The target is chorismate mutase from Pseudomonas, or possibly one domain of it: MSGDELGLLRNEIDSLDEEIIRILALRFVATSKVGAIKAAQSLDAVDPSREAAQAQRYAVLAAQYGVGTELVQKVFRAVIDEAVENHKAIRNSTPL

The starting design is a minibinder of 71 residues: SERRRRRRRAIRFLEELVRQLEREKRQARRDLRDGEKRRLAIGLYQAYRMDIRAFRRSIRRLKEEEAADAG

Predicted complex (target, then binder):
Amino acid sequence: MSGDELGLLRNEIDSLDEEIIRILALRFVATSKVGAIKAAQSLDAVDPSREAAQAQRYAVLAAQYGVGTELVQKVFRAVIDEAVENHKAIRNSTPL
Amino acid sequence: SERRRRRRRAIRFLEELVRQLEREKRQARRDLRDGEKRRLAIGLYQAYRMDIRAFRRSIRRLKEEEAADAG
Repeated sequence: MSGDELGLLRNEIDSLDEEIIRILALRFVATSKVGAIKAAQSLDAVDPSREAAQAQRYAVLAAQYGVGTELVQKVFRAVIDEAVENHKAIRNSTPL
Repeated sequence: SERRRRRRRAIRFLEELVRQLEREKRQARRDLRDGEKRRLAIGLYQAYRMDIRAFRRSIRRLKEEEAADAG
């Protein structure tokens, strides 16, 4: 009985994890387009002003949805670092 | 099984995303002929190409796993 309940909850968690990862794939597609724009305008991959604005926005959203702010900042730190690496790769792969 | 269903969902999702990106890449390729759009079009074309390549590698791996389960 409790094993069945645990199994159902683990399936629910697995489904939520799938949704999170699917949304991350979509986010990276969007940030790749940002990387292309930045390359065309000769802008740096790192934008500290934008990153500061993002950190403030994440703190507000974390509080709004009842999720730990430190957790959200850590998650998006990793996501943004990967997006910046993708921007550098796009810049290096763009001819001329 | 749940593992098989998740794999099929991932394949469908990635194939649809690749189809969308291929359409957008074709537009960027056409924009290469427009002098005003050319510099951005080069960057967009490369970004789409890199993303499509990565997603296609994932699709290939998942389809190989699907075939191995069926055999």

The site is mostly helical. It runs along the target from D14 to S42 and takes in a second stretch, from N86 to the end of the chain at L96. The binder meets it with two helices. The first faces target residues between D14 and K33, while the second lies across A25 to A40 and reaches A89 to T94. All structures and binding effects described here are computed, and only experiments could confirm them. Each step alters the running best, which at first is the starting design.

The first step makes the changes L40A, Q46N and F55L, and the variant is predicted to bind more weakly. In the starting design, L40 rests against the target's I37 and A40, Q46 against its S93, and F55 against its A25 and V29. The variant cannot be placed reliably on the target, so its contacts are unknown. Each new side chain is smaller than the old one, which suggests a loss of packing, though no single change can be blamed. The starting design is kept.

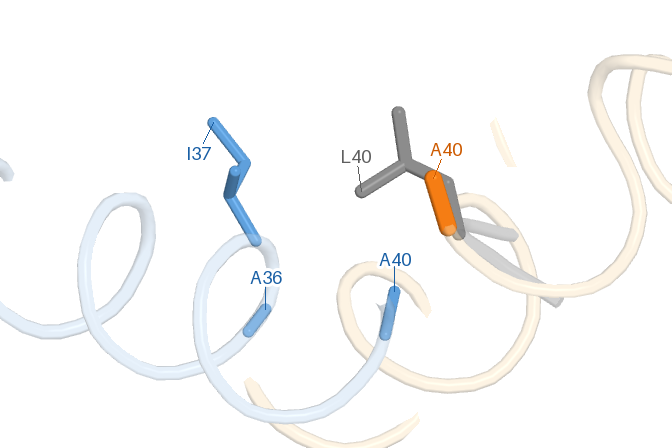
L40A near the target's A36, I37 and A40, with the old side chain in gray, the new one in orange and target residues in blue. Throughout, dashed lines are the polar contacts of just the one model drawn; the discussion ignores those that don't recur across predictions.

Next come R9L and Q46Y, which together are predicted to be tolerated, with little change in binding. Leucine cannot keep the salt bridge from R9 to the target's E18, and finds no stable partner. Tyrosine keeps the contact of Q46 with the target's S93 and extends its ring to A89 and I90, while the binder's M50 trades the target's A89 for N86. Added packing may offset the lost charge pair, or both may matter little. Neither change is carried forward.

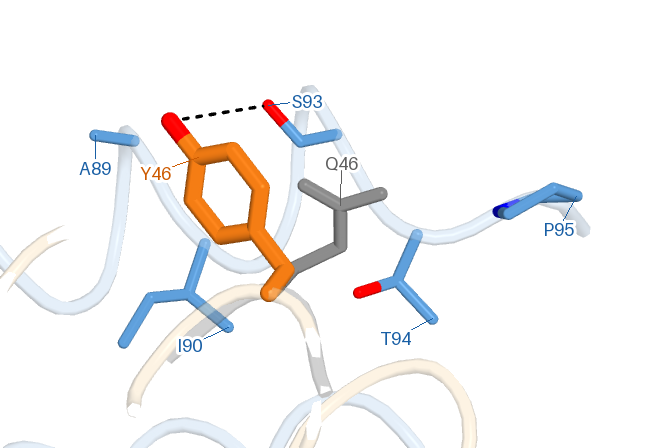
Q46Y beside the target's A89, I90, S93, T94 and P95.

With R6N and E24Q, the predicted effect is negative. The binder's R6 forms a salt bridge with the target's D14, whereas the shorter asparagine only brushes E18. Glutamine at position 24 still reaches the target's K33, but a hydrogen bond replaces the salt bridge. Charge pairing along the first helix therefore seems useful, although the two losses cannot be weighed separately. The running best stands.

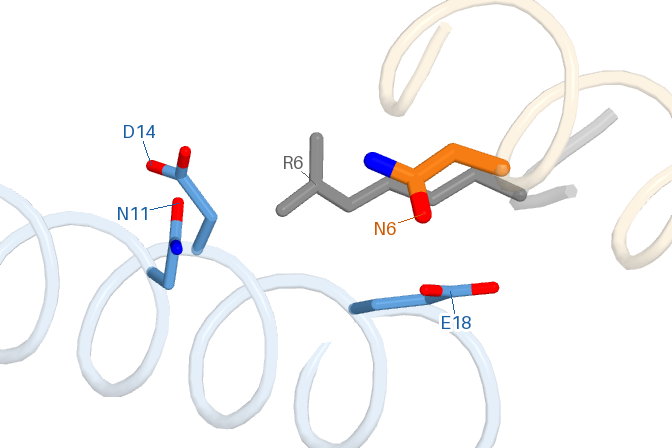
R6N with the target's N11, D14 and E18.

The pair A47E and F55L is predicted to be severely damaging. The binder's A47 sits against the target's S32 and I90, and F55 covers its A25 and V29; no dependable bound arrangement emerges for the variant. Glutamate probably puts too much bulk and charge into a close, largely nonpolar space. F55L appears in an earlier weakened variant too and may share the responsibility. Both changes are dropped.

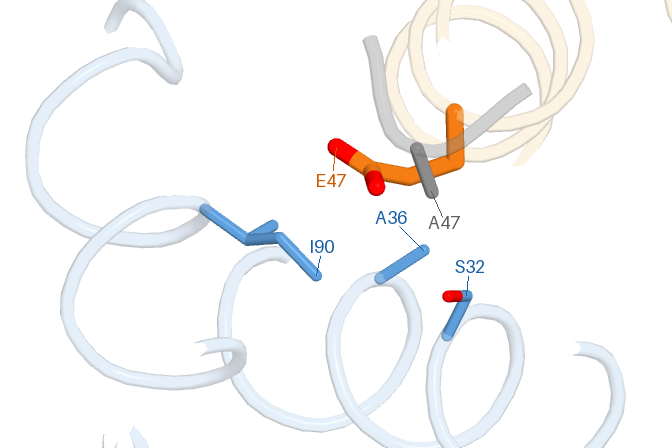
A47E among the target's S32, A36 and I90.

Combining A47V, Y48K and F55M gives a poorer predicted binder, whose position on the target is uncertain. Valine adds a branch where alanine fits against the target's S32 and I90. Lysine replaces a ring that lies along the target's K33, and could bring like charges together. Methionine removes the flat aromatic face next to the target's V29. Any of these might contribute, and the starting design remains the running best.

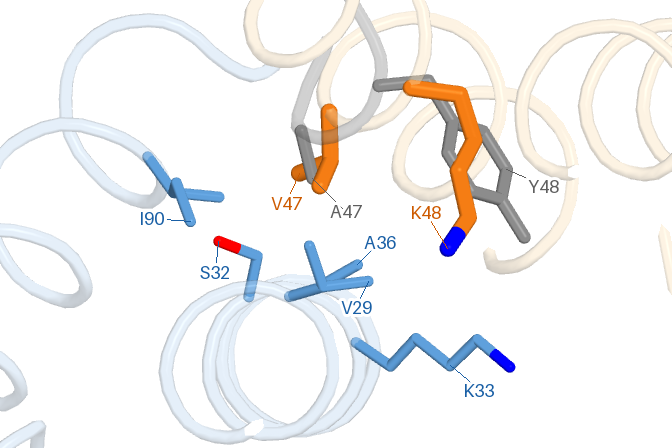
A47V and Y48K opposite the target's V29, S32, K33, A36 and I90.

A variant carrying F13T, E24N and D51N is expected to be a much weaker binder. In the running best, F13 spreads across the target's R22, A25 and L26, E24 pairs with its K33, and D51 hydrogen-bonds to its S32. The new contacts cannot be read with confidence. Threonine is likely too small to cover the same patch as phenylalanine, and neither asparagine carries a charge. The variant is set aside.

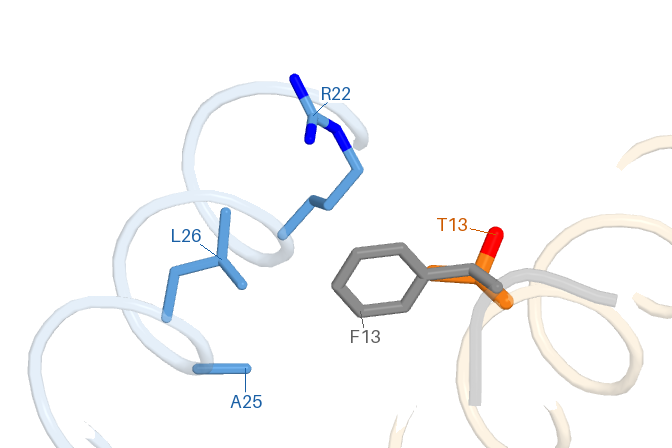
F13T facing the target's R22, A25 and L26.

The next step introduces I42K, G43Y and D51L, and the design is predicted to bind far more tightly. Glycine at position 43 hardly reaches the target, whereas tyrosine fills the space against the target's A36, A39, A40 and R91. Leucine at 51 gives up the hydrogen bond to the target's S32 and instead packs against F28, V29 and S32. Lysine at 42 loses isoleucine's contact with the target's T94 and lies loosely by the chain end. Nearby, the binder's R39 gains a hydrogen bond to the backbone of the target's A39.

The likeliest explanation is that a ring fills a gap and a hydrophobic side chain replaces an acid on a largely nonpolar surface. Glycine is also a poor helix former, so replacing it may steady the second helix. The credit cannot be divided among the three changes, and all pass into the new running best.

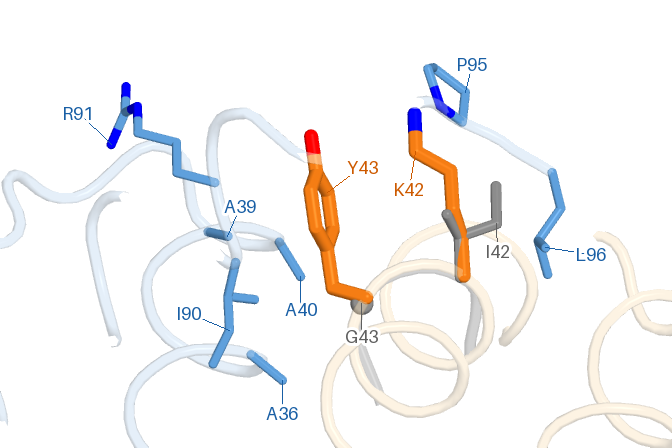
G43Y and I42K with the target's A36, A39, A40, I90, R91, P95 and L96.

For Y43I with Q46L, the predicted effect is strongly negative, and no clear binding mode is found. Isoleucine is shorter than tyrosine and branches near the backbone, so it may be unable to span the target's A36, A39 and A40. Leucine also removes a polar group beside the target's S93. Since position 46 has already accepted tyrosine in another variant, suspicion leans toward position 43. Neither change is retained.

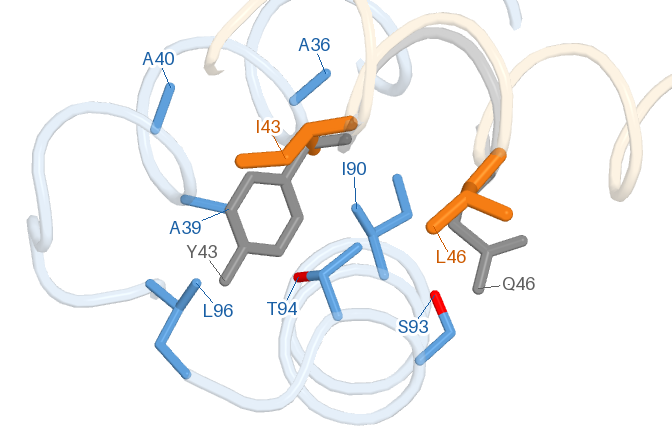
Y43I and Q46L near the target's A36, A39, A40, I90, S93, T94 and L96.

The changes L40F and Y43F yield a design expected to be a weaker binder. F40 keeps leucine's contacts with the target's I37 and A40 and adds A36. F43 still covers the target's three alanines, but touches I90 and T94 in place of R91. The packing looks ample, so the contacts do not explain the decline. The missing hydroxyl or crowding between the rings could be responsible. L40 and Y43 stay.

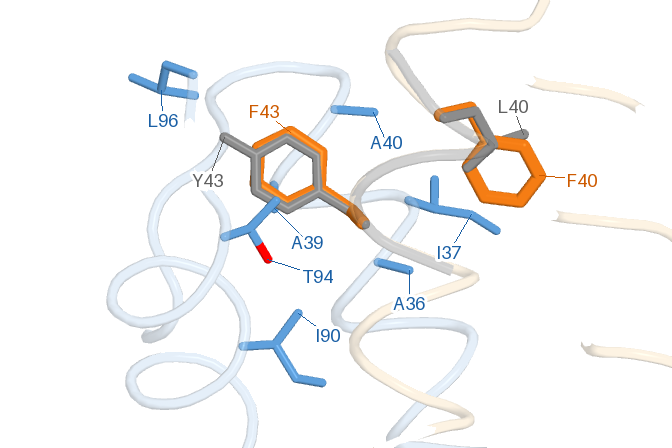
Y43F and L40F against the target's A36, I37, A39, A40, I90, T94 and L96.

On the first helix, F13M and L21E are predicted to be highly damaging. Methionine keeps only the target's R22 from the patch that phenylalanine covers, leaving A25 and L26. Glutamate at 21 remains, like leucine, at the fringe of the target's V29, and approaches K33 without forming a salt bridge. The binder's L17 also loses its hold on the target's V29. The nonpolar face of this helix appears to loosen, and the running best is unchanged.

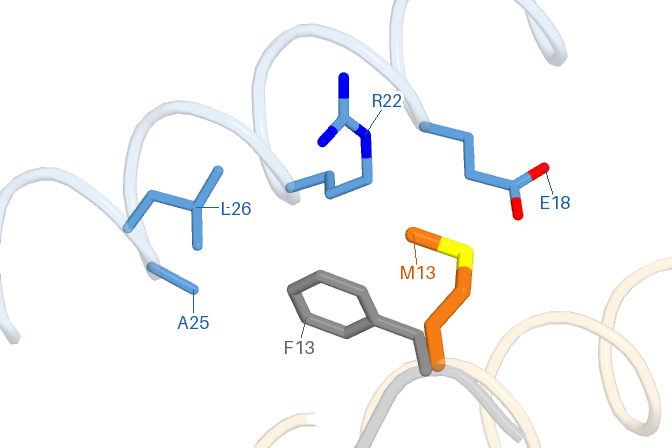
F13M beside the target's E18, R22, A25 and L26.

Taken together, L21D, L40Y and M50V make a far poorer predicted binder, with no trustworthy placement. Aspartate puts a charge near the target's hydrophobic V29, and tyrosine adds bulk where leucine fits against its I37 and A40. Valine lacks the reach with which M50 meets the target's A89 and I90. These are plausible causes only, and all three changes are discarded.

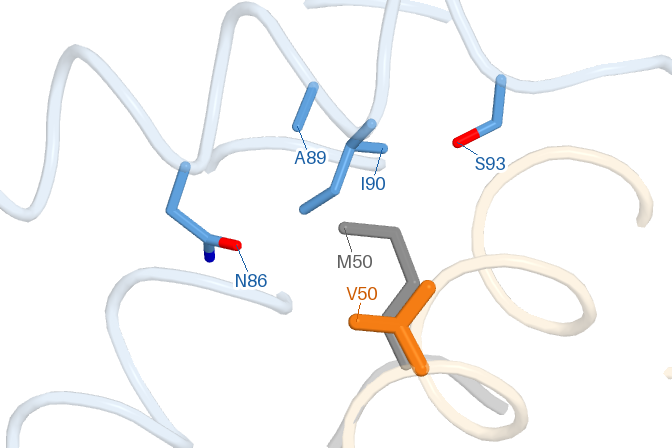
M50V, overlaid on the earlier design's bound position, with the target's N86, A89, I90 and S93.

Another step brings in E24K, L32V and F55Y; this variant is predicted to bind much more weakly. Its geometry on the target is unresolved. Reversing the charge at 24 would turn the salt bridge with the target's K33 into a repulsion, the most obvious candidate cause. Tyrosine also adds a hydroxyl near the target's V29, while valine shortens a side chain that only grazes its L96. The running best holds.

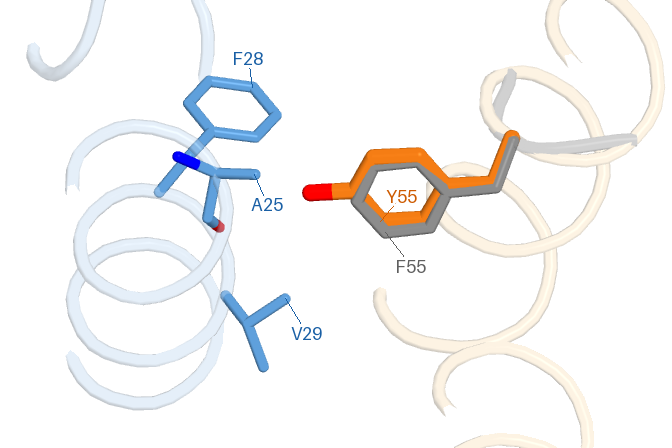
F55Y, superimposed on the earlier design's bound position, near the target's A25, F28 and V29.

When F13D is paired with M50I, the predicted effect is negative. Aspartate stays faintly in touch with the target's R22 but forms no salt bridge, and leaves A25 and L26. The binder's L17 again slips off the target's V29. Isoleucine at 50 keeps the target's I90 and loses A89. Both changes reduce nonpolar coverage, which probably accounts for the result, and neither is adopted.

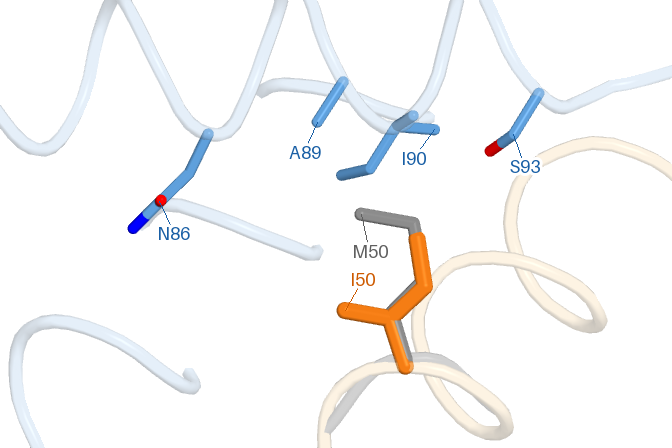
M50I next to the target's N86, A89, I90 and S93.

With Y43H and L44Y, the design is expected to be a far weaker binder. Histidine still meets the target's A36, A39 and A40 but no longer R91. Tyrosine at 44 touches the target's K33 and A36, just as leucine does, and the binder's R39 loses its hydrogen bond to the backbone of the target's A39. Such modest shifts do not fully explain so large a decline, though a smaller, more polar ring may suit the alanine surface poorly. The variant is dropped.

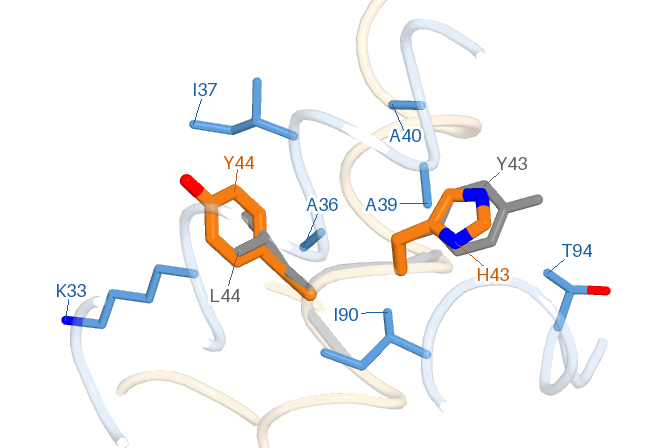
Y43H and L44Y with the target's K33, A36, I37, A39, A40, I90 and T94.

The combination of R39K, L44V and F55Y is predicted to be damaging. Arginine at 39 hydrogen-bonds to the target's S42 and to the backbone of its A39 and A40; lysine, with a single amino group, keeps only the bond to A40. Valine at 44 holds the target's A36 but falls short of K33. Tyrosine at 55 exchanges packing on the target's V29 for a hydrogen bond to the backbone of A25. That new bond apparently does not repay the losses, so the running best stays.

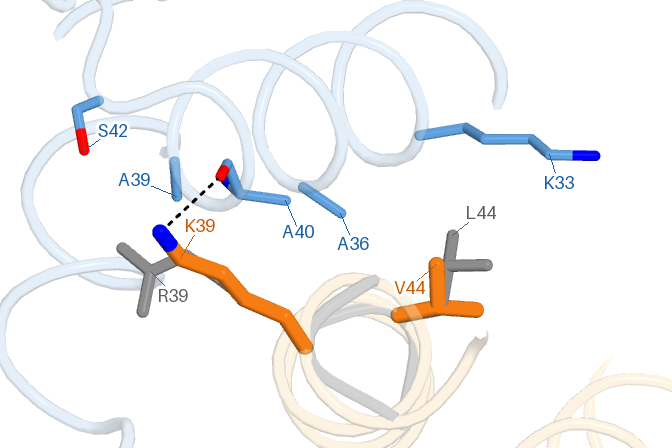
R39K and L44V near the target's K33, A36, A39, A40 and S42.

The changes L32I and R61F are predicted to be advantageous. Leucine at 32 only skims the target's L96, isoleucine makes no lasting contact there, and neither side chain at 61 engages the target steadily. The differences appear elsewhere: the binder's L21 settles onto the target's V29, and Y43 reaches the target's T94 and L96, while the binder's Y45 leaves L96. Direct contacts do not explain the gain, which may come from a subtle shift in how the binder's helices sit. Both changes enter the running best.

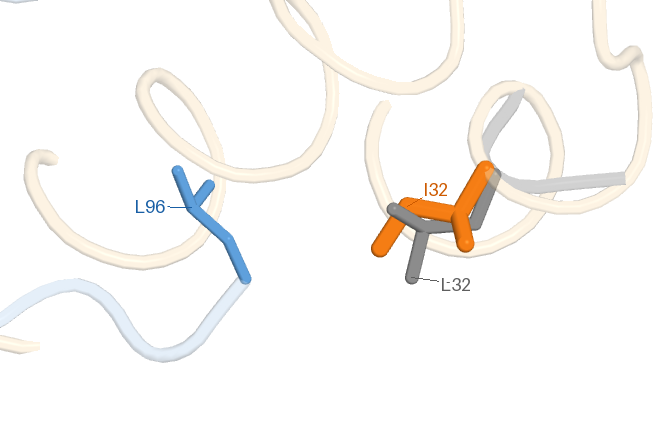
L32I and the target's L96.

Applying E24K, K42R and A47M produces a much poorer predicted binder. Lysine at 24 loses the salt bridge to the target's K33. Arginine at 42 still lies against the target's L96 but lacks the hydrogen bond that K42 makes to its backbone in the running best. Methionine at 47 adds the target's S32 and K33 to alanine's contact with I90, yet the binder's L21, L44 and Q46 each lose an interaction. The larger side chain may wedge the surfaces apart, compounding the charge reversal. None of these changes is kept.

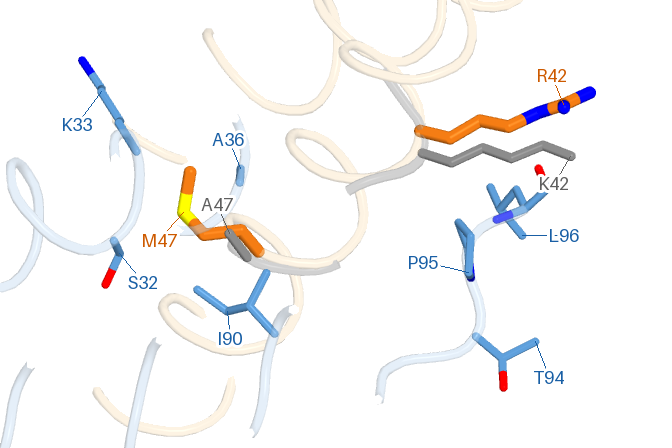
A47M and K42R with the target's S32, K33, A36, I90, T94, P95 and L96.

The best design overall carries L32I, I42K, G43Y, D51L and R61F. It has a confidently modelled interface and is predicted to bind far more tightly than the starting design.

Its sequence is: SERRRRRRRAIRFLEELVRQLEREKRQARRDIRDGEKRRLAKYLYQAYRMLIRAFRRSIRFLKEEEAADAG

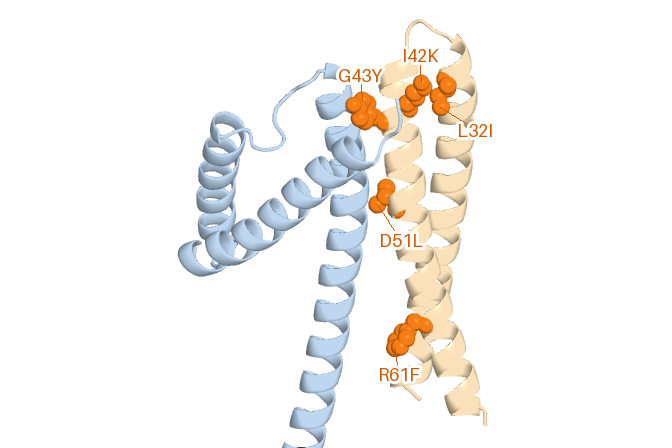
The final complex, with the target in pale blue, the binder in pale orange and the side chains that differ from the start as orange spheres.

For this target, the predictions favor a hydrophobic center bordered by matched charges and hydrogen bonds, although every position was varied in company with others. On the binder's second helix, they favor tyrosine at 43 over the target's A36, A39 and A40, flanked by leucines at 40 and 44. Position 47 does best with a small alanine against the target's I90, and position 50 with a long methionine across A89 and I90. Leucine at 51 and phenylalanine at 55 cover the target's surface around V29, and Y48 lies along its K33. At the edge, the binder's R39 and K42 bond to the target's backbone, and Q46 to its S93.

On the first helix, the predictions favor phenylalanine at 13 over the target's R22, A25 and L26, with leucines at 17 and 21 against its V29. The binder's R6 and E24 pair with the target's D14 and K33, while R9 seems more replaceable. They argue against a positive charge facing the target's K33, acids at binder positions 13 and 21, anything larger than alanine at 47, and substitutes for the rings at 13, 43 and 55.